Mutating a nanobody against a BrnT family toxin

The surface this nanobody covers on its target, a BrnT family toxin from Gammaproteobacteria, runs from a set of strands, across loops rich in acidic residues, to a tryptophan at the end of the chain.

Target sequence: MNITFDPAKDRLNIANHGVSLALAARLEWDLMVCREDDREDYGELRLQCFAPIADQLYCVICIEDDDDYRIISLREATPREVRNYARDRQDW

Starting nanobody: QVQLVESGGGLVRTGGSLRLSCAASGSKLSSFIVKWYRQAPGLQREWIATILVLGKTKYASSVEGRFTGSRENEETVYLYLNNLEPEDTAVYYCEVRKPGSEVSYWGQGTQVTVSS

Backbone model:
């Protein structure tokens, strides 16, 4: 898996959410649940994914192209999102 | 215990069509990237199609225009095989992986045989 991000997006993410986009490499992607991020027309398809690092769930927005992932934003999940994740997750 | 199963293979005449399915028993594939491969006797396994989580597709040049991958529900991913030729005879496999994961799951394959 290759993770990339725009340095300008990283600066914005730190300003808005207090975390670097580089943190996405530490997510437990095996445990992710994702869906289309259709909150706005982005001109390209974006995934909204929820995955943990240790006991903390994160929401990551990204664009997928095979094994390449461009990270757009990263933040801690809200309590409602944690409850939805617990309901929706599936272990293999 | 989740099992990944391909189905829909069979014997078909040149020019015919088949629909292959990739499904996990008791589970959904909605968060998985699905890739299709095929292997003819004596040849290396060949990648032929990728269906991304949101349904965007990519194809090997050997099948582009004839094969179509599709997500029609959360449980099953399909590969439509059209205008089949004898050279398409192979065992067809699906591989599934969550985005970013190092872990892949494979089915046992489904045989497609195209007769003259």
């Amino acid at each position: 898996m290759n993770i990339t991000f725009d340095p300008a997006k990283d600066r914005l993410n730190i300003a808005n959410h207090g975390v670097s986009l580089a943190l996405a490499a530490r997510l437990e992607w095996d445990l992710m649940v994702c869906r289309e991020d259709d909150r706005e027309d982005y001109g390209e398809l974006r995934l909204q994914c929820f995955a943990p690092i240790a006991d903390q769930l994160y929401c990551v927005i990204c664009i997928e192209d095979d094994d390449d992932y461009r990270i757009i934003s990263l933040r801690e999940a809200t309590p409602r999102e944690v409850r939805n994740y617990a309901r929706d997750r599936q272990d293999w | 215990q989740v099992q990944l199963v391909e189905s829909g293979g069979g014997l078909v005449r040149t020019g015919g069509s088949l629909r292959l399915s990739c499904a996990a028993s008791g589970s959904k594939l909605s968060s998985f990237i699905v890739k299709w491969y095929r292997q003819a006797p004596g040849l290396q396994r060949e990648w032929i199609a990728t269906i991304l989580v949101l349904g965007k597709t990519k194809y090997a040049s050997s099948v582009e225009g004839r094969f179509t991958g599709s997500r029609e529900n959360e449980e099953t991913v399909y590969l439509y095989l059209n205008n089949l030729e004898p050279e398409d005879t192979a065992v067809y496999y699906c591989e599934v992986r969550k985005p970013g994961s190092e872990v892949s799951y494979w089915g046992q394959g489904t045989q497609v045989t195209v007769s003259s």

All structures and binding effects here are computed, and only experiments could confirm them. Numbering is sequential along each chain, rather than by an antibody scheme. Every mutation is in the binder, and each mutant is built from and compared with the incumbent, the best design so far.

Q: Binder Ile33 in CDR1 only grazes target Glu64, Asp66 and Tyr69, while Leu52 in CDR2 rests on Glu64. What do I33K and L52Y do?

A: They are predicted to improve binding, and both carry forward. Lys33 forms a salt bridge with target Asp67, as binder Arg97 loses its own, and Tyr52 hydrogen-bonds to target Asp66. Both plausibly suit this acidic loop.

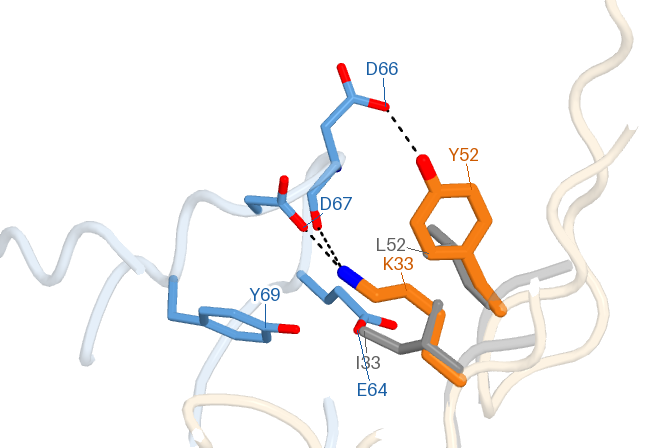
L52Y and I33K near target Glu64, Asp66 and Asp67, with old side chains gray, new ones orange and target residues blue. Only one of the repeated predictions is pictured each time, with dashes for its possible hydrogen bonds; a bond that most other predictions lack is treated as absent in the text.

Q: Binder Lys33 now pairs with target Asp67, and Gly100 in CDR3 brushes target Met1, Trp29 and Tyr69. What about K33F with G100W?

A: The pair is predicted to destabilize the complex severely, and no reliable pose emerges. Lost charge, added bulk or both could be responsible.

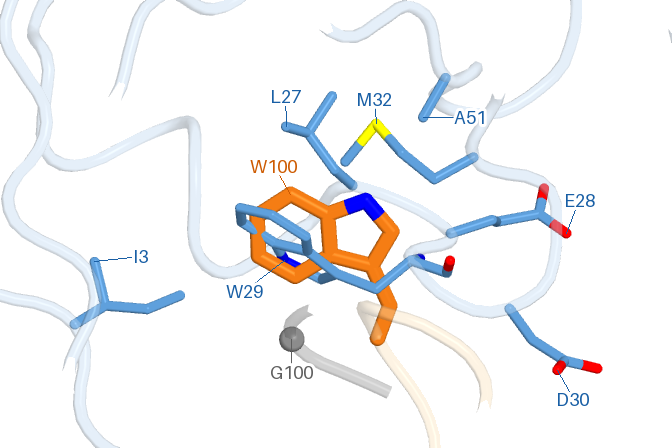
G100W laid onto the earlier pose, near target Trp29, Asp30 and Met32.

Q: In CDR3, Lys98 hydrogen-bonds to the backbone of target Asp30 and Met32, and Val103 skims Asp30. How do K98R and V103I fare?

A: They are predicted to stabilize the complex and join the incumbent. Arg98 keeps those bonds and adds the backbone of target Gln90, while Ile103 packs against Asp30. Arginine's branched tip may help link the two loops.

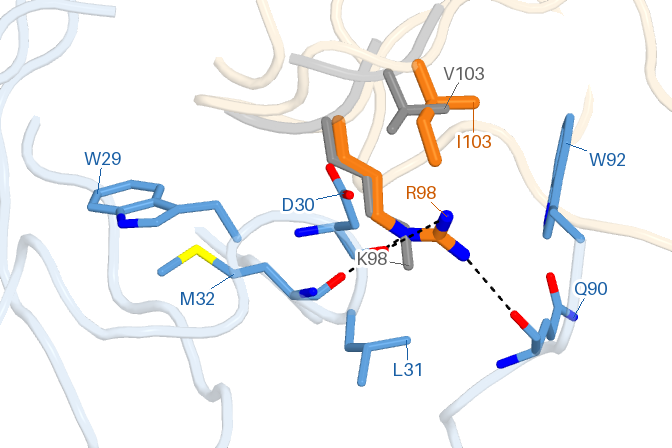
K98R and V103I beside target Asp30, Met32 and Gln90.

Q: Binder Ser31 in CDR1 hydrogen-bonds to the backbone of target Cys34, and Arg98 holds the backbone around target Met32. What follows from S31D and R98M?

A: Binding is predicted to be badly impaired, with the pose left uncertain. Methionine cannot donate arginine's hydrogen bonds, and aspartate may be a poor partner for backbone.

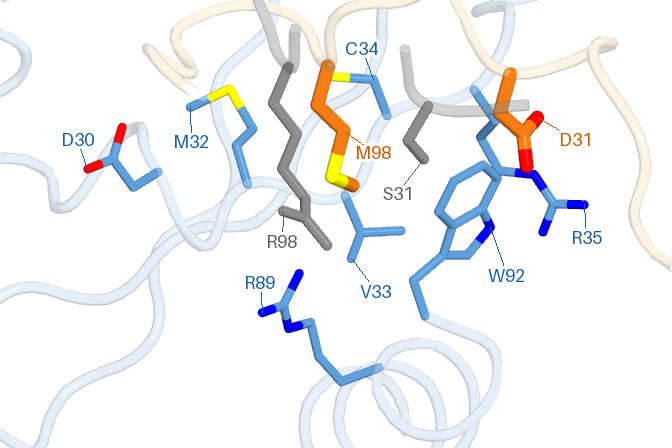
R98M and S31D near target Asp30, Met32 and Cys34.

Q: In CDR1, the backbone of Lys28 bonds to target Gln90, and Phe32 packs against target Trp92. What happens with K28R and F32T?

A: This mutant is predicted to impair binding. Arg28 keeps the backbone bond, but Thr32 makes no lasting contact, suggesting that Trp92 loses useful cover.

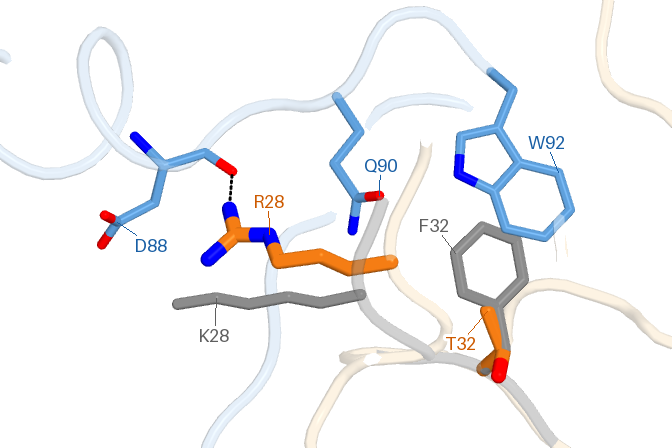
K28R and F32T near target Gln90 and Trp92.

Q: Binder Ile103 leans on target Asp30, while Ser104 has no consistent partner. What do I103R and S104G bring?

A: They are predicted to improve binding and are kept. Arg103 hardly reaches Asp30 and Gly104 has no stable contact, so the contacts do not explain the gain.

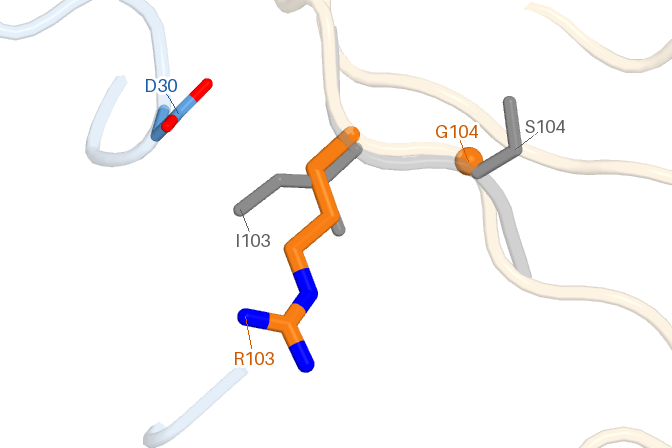
I103R and S104G with target Asp30.

Q: Binder Lys33 now bridges target Glu64 and Asp67, and Arg98 bonds to the backbone of target Asp30, Met32 and Trp92. What about K33N and R98H?

A: A large loss of stability is predicted for the complex. Asn33 hydrogen-bonds to Glu64 without salt bridges. His98 gains a bond to target Arg89 but keeps only Met32 of its backbone partners. Both probably lack the reach and charge needed.

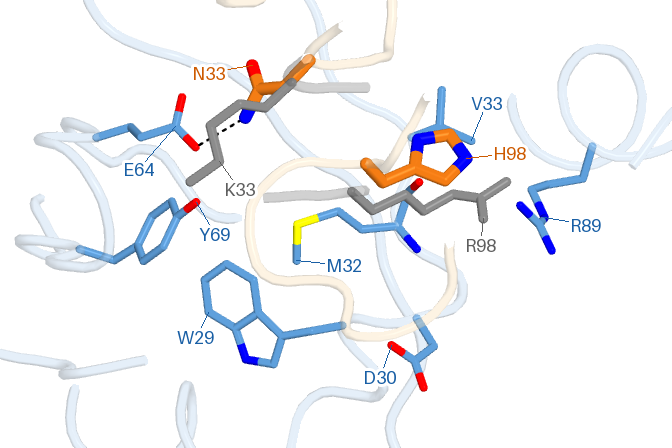
R98H and K33N near target Met32, Glu64 and Arg89.

Q: Leu29 in CDR1 touches target Trp92, and Leu54 in CDR2 lies on target Glu36, Leu45, Arg46 and Leu47. How do L29M and L54Y compare?

A: The mutations are predicted to destabilize the complex. Tyr54 keeps most of the packing and bonds to the backbone of target Glu64, but Met29 nearly leaves Trp92, which may outweigh that gain.

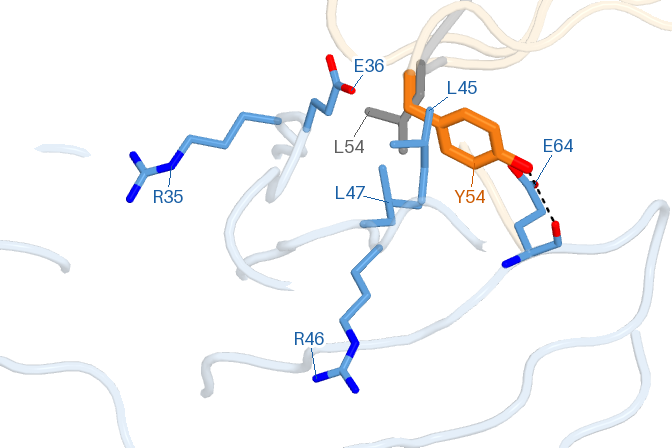
L54Y among target Glu36, Leu45, Leu47 and Glu64.

Q: Binder Tyr52 touches target Glu64 and bonds to Asp66, and Leu54 still covers the patch around target Leu45. What comes of Y52L and L54V?

A: Binding is predicted to improve, making this the incumbent. Leu52 gives up Asp66, Val54 gives up target Arg46, and binder Pro99 now meets Glu64. Smaller side chains may let the binder settle better, and the tyrosine introduced earlier appears dispensable.

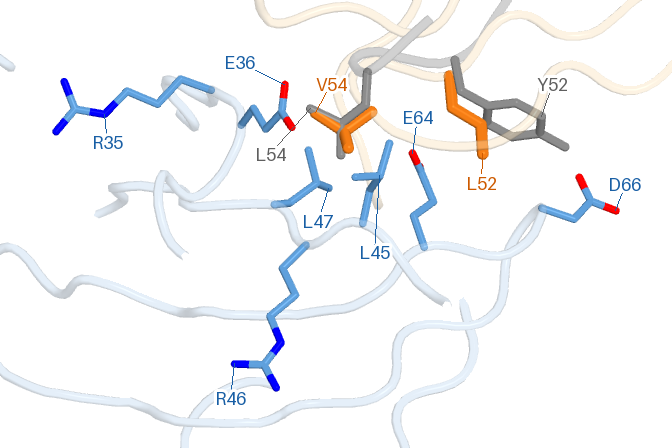
L54V and Y52L near target Leu45, Leu47 and Glu64.

Q: Ser27 in CDR1 hydrogen-bonds to target Trp92, and Pro99 in CDR3 nestles against target Cys34, Leu47, Glu64 and Tyr69. What do S27M and P99F do?

A: They are predicted to impair binding sharply, and the binder finds no convincing placement. Methionine lacks serine's hydroxyl, and phenylalanine may overfill proline's niche.

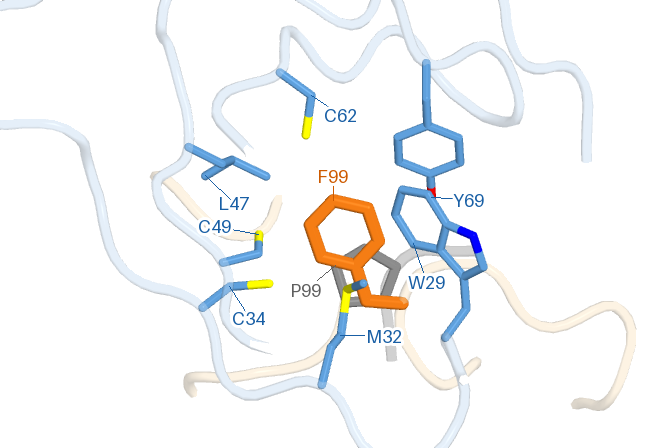
P99F among target Cys34, Leu47 and Tyr69.

Q: Binder Ser31 sits on target Val33 and Cys34, and Phe32 on target Trp92. What about S31R with F32Y?

A: The complex is predicted to be strongly destabilized. Arg31 gains a salt bridge with target Asp88 but loses Cys34, and Tyr32 has no settled contact. Binder Ser27 and Lys28 also lose hydrogen bonds, suggesting that CDR1 is displaced.

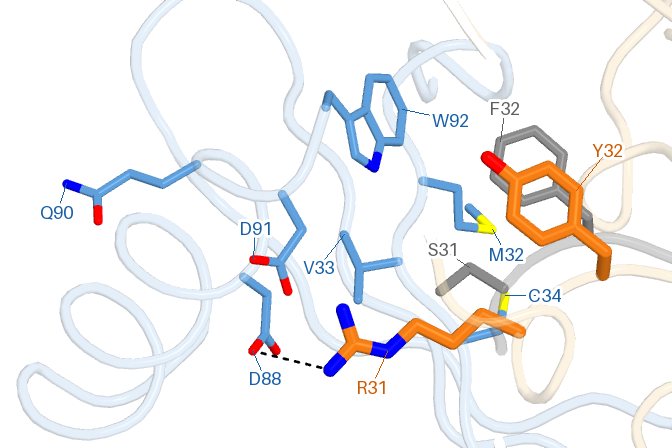
S31R and F32Y near target Val33, Asp88 and Trp92.

Q: Binder Ser27 and Phe32 both contact target Trp92. How do S27N and F32I fare?

A: They are predicted to impair binding greatly. Both still touch Trp92, but Asn27 bonds to the backbone of target Asp91 instead. Binder Ala24 loses Trp92 and Lys33 loses its bridge to target Glu64, so the fit seems to shift.

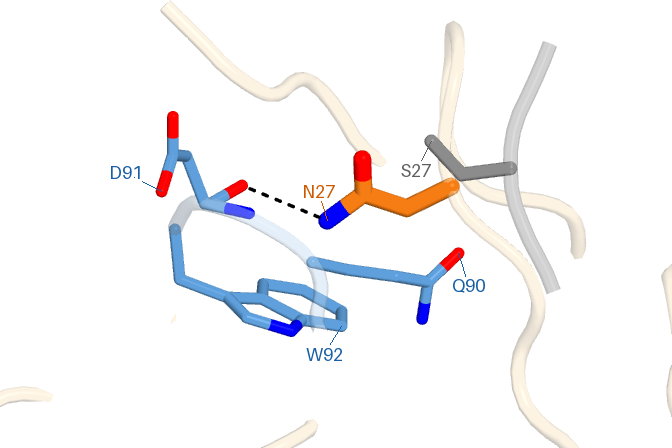
S27N beside target Gln90, Asp91 and Trp92.

Q: Binder Val54 packs against target Glu36, Leu45 and Leu47, and the backbone of Gly100 bonds to target Tyr69. What follows from V54I and G100D?

A: The prediction is a much less stable complex. Ile54 keeps both leucines, but Asp100 trades the Tyr69 bond for contact with target Met1. Glycine may permit a close approach that aspartate cannot, though neither mutation is tested alone.

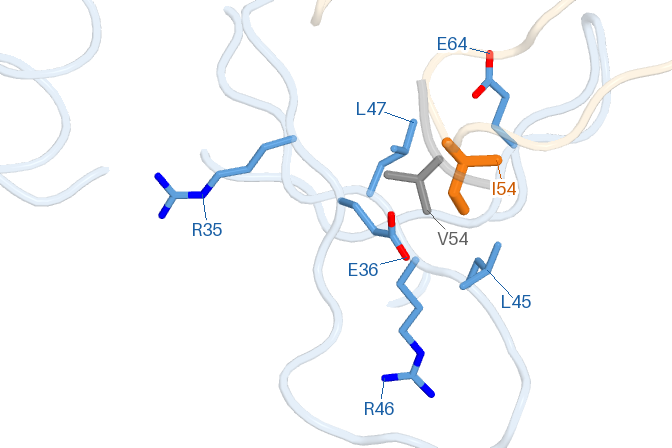
V54I near target Leu45, Arg46 and Leu47.

Q: Gly55 in CDR2 lightly touches target Leu45, and Tyr105 in CDR3 packs against target Trp92. What happens with G55V and Y105L?

A: Binding is predicted to be heavily impaired. Yet Val55 gains a backbone bond to target Glu36 and Leu105 still meets Trp92. Binder Pro99 loses target Glu64, but the contacts offer little explanation for so large a drop.

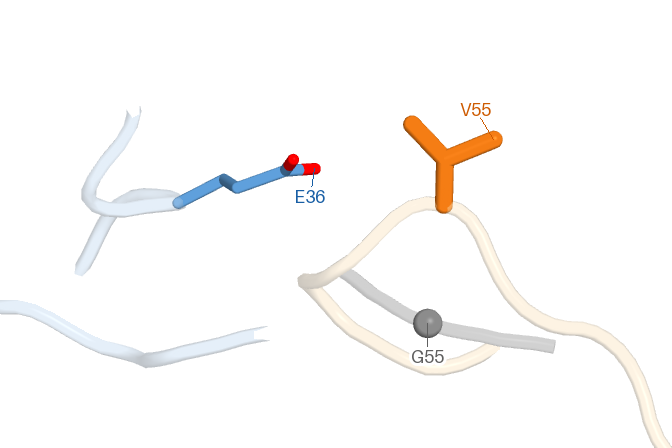
G55V beside target Glu36, with the old binder laid onto the new pose.

Q: Binder Leu29 touches target Trp92, and Ser31 touches target Val33 and Cys34. What do L29W and S31M bring?

A: They are predicted to destabilize the complex substantially. Binder Trp29 lands on target Asp88, while Met31 meets target Arg35 and bonds to Cys34 backbone to backbone. Binder Ala24 and Val96 lose Trp92, so the added bulk probably disturbs its pocket.

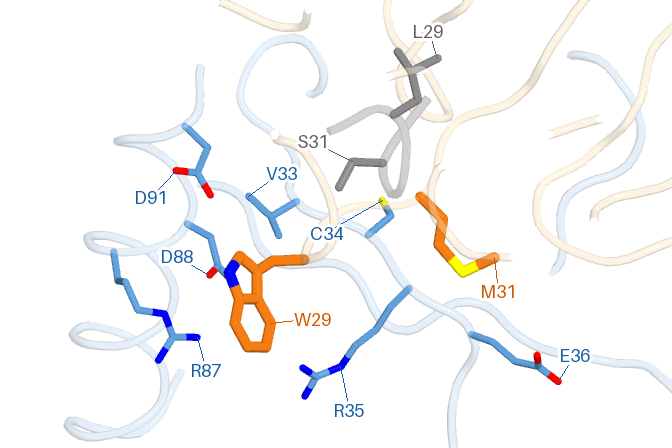
S31M and L29W near target Cys34, Arg35 and Asp88.

Q: Ser30 in CDR1 grazes target Cys34, and binder Gly100 bonds to target Tyr69. What about S30E and G100D?

A: A severe impairment of binding is predicted, without a trustworthy pose. Extra negative charge may suit this acidic surface poorly, or position 100 may lack room.

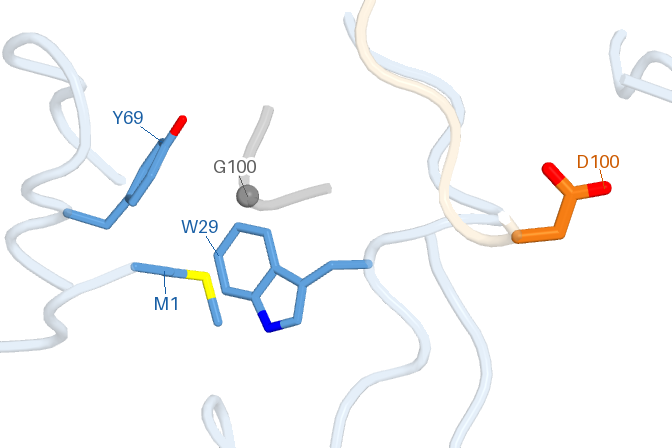
G100D laid onto the earlier pose, near target Met1, Trp29 and Tyr69.

Q: Binder Lys33 engages target Glu64, Asp66, Asp67 and Tyr69, and Arg98 holds the backbone of target Asp30, Met32 and Trp92. What do K33I and R98K, which restore the starting residues, do?

A: Together they are predicted to destabilize the complex greatly. Ile33 scarcely reaches Glu64 and Tyr69, and Lys98 bonds only to Met32. Charge alone seems unable to replace arginine, although the two losses cannot be separated.

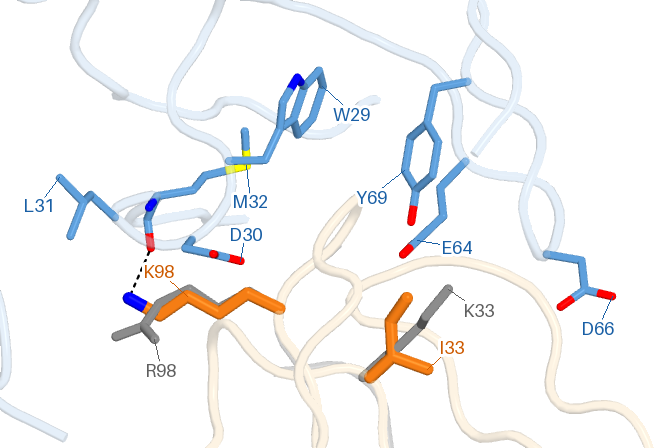
R98K and K33I near target Met32, Glu64 and Tyr69.

The best design overall is the incumbent formed by Y52L and L54V. It differs from the start by I33K, L54V, K98R, V103R and S104G, and is predicted to bind far better, with a confidently modelled interface.

Final nanobody: QVQLVESGGGLVRTGGSLRLSCAASGSKLSSFKVKWYRQAPGLQREWIATILVVGKTKYASSVEGRFTGSRENEETVYLYLNNLEPEDTAVYYCEVRRPGSERGYWGQGTQVTVSS

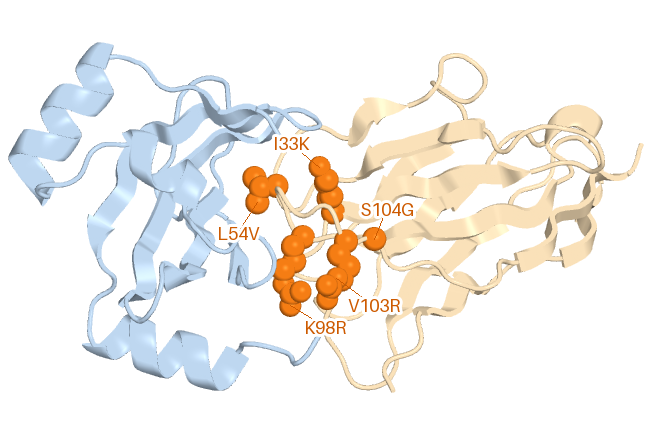
The final complex, with the target pale blue, the binder pale orange and side chains changed from the start as orange spheres.

So what does this target want? The predictions favor lysine at binder position 33, facing target Glu64 and Asp67, with binder Lys35 and Lys58 pairing with target Asp66 and Asp65. They favor arginine at 98 to donate hydrogen bonds to the target backbone. Target Trp92 is best enclosed by binder Val2, Ala24, Ser27, Leu29, Phe32, Val96 and Tyr105.

Against the target strands, the models prefer compact residues: binder Ser31 at Cys34, Leu52 at Glu64, Val54 at Leu45 and Leu47, and Pro99 and Gly100 at Tyr69. They argue against bulk or negative charge at 31 and 100, replacing Lys33 or Arg98, and reshaping the pocket around Trp92. Because every mutant pairs two changes, each single-position preference remains an inference.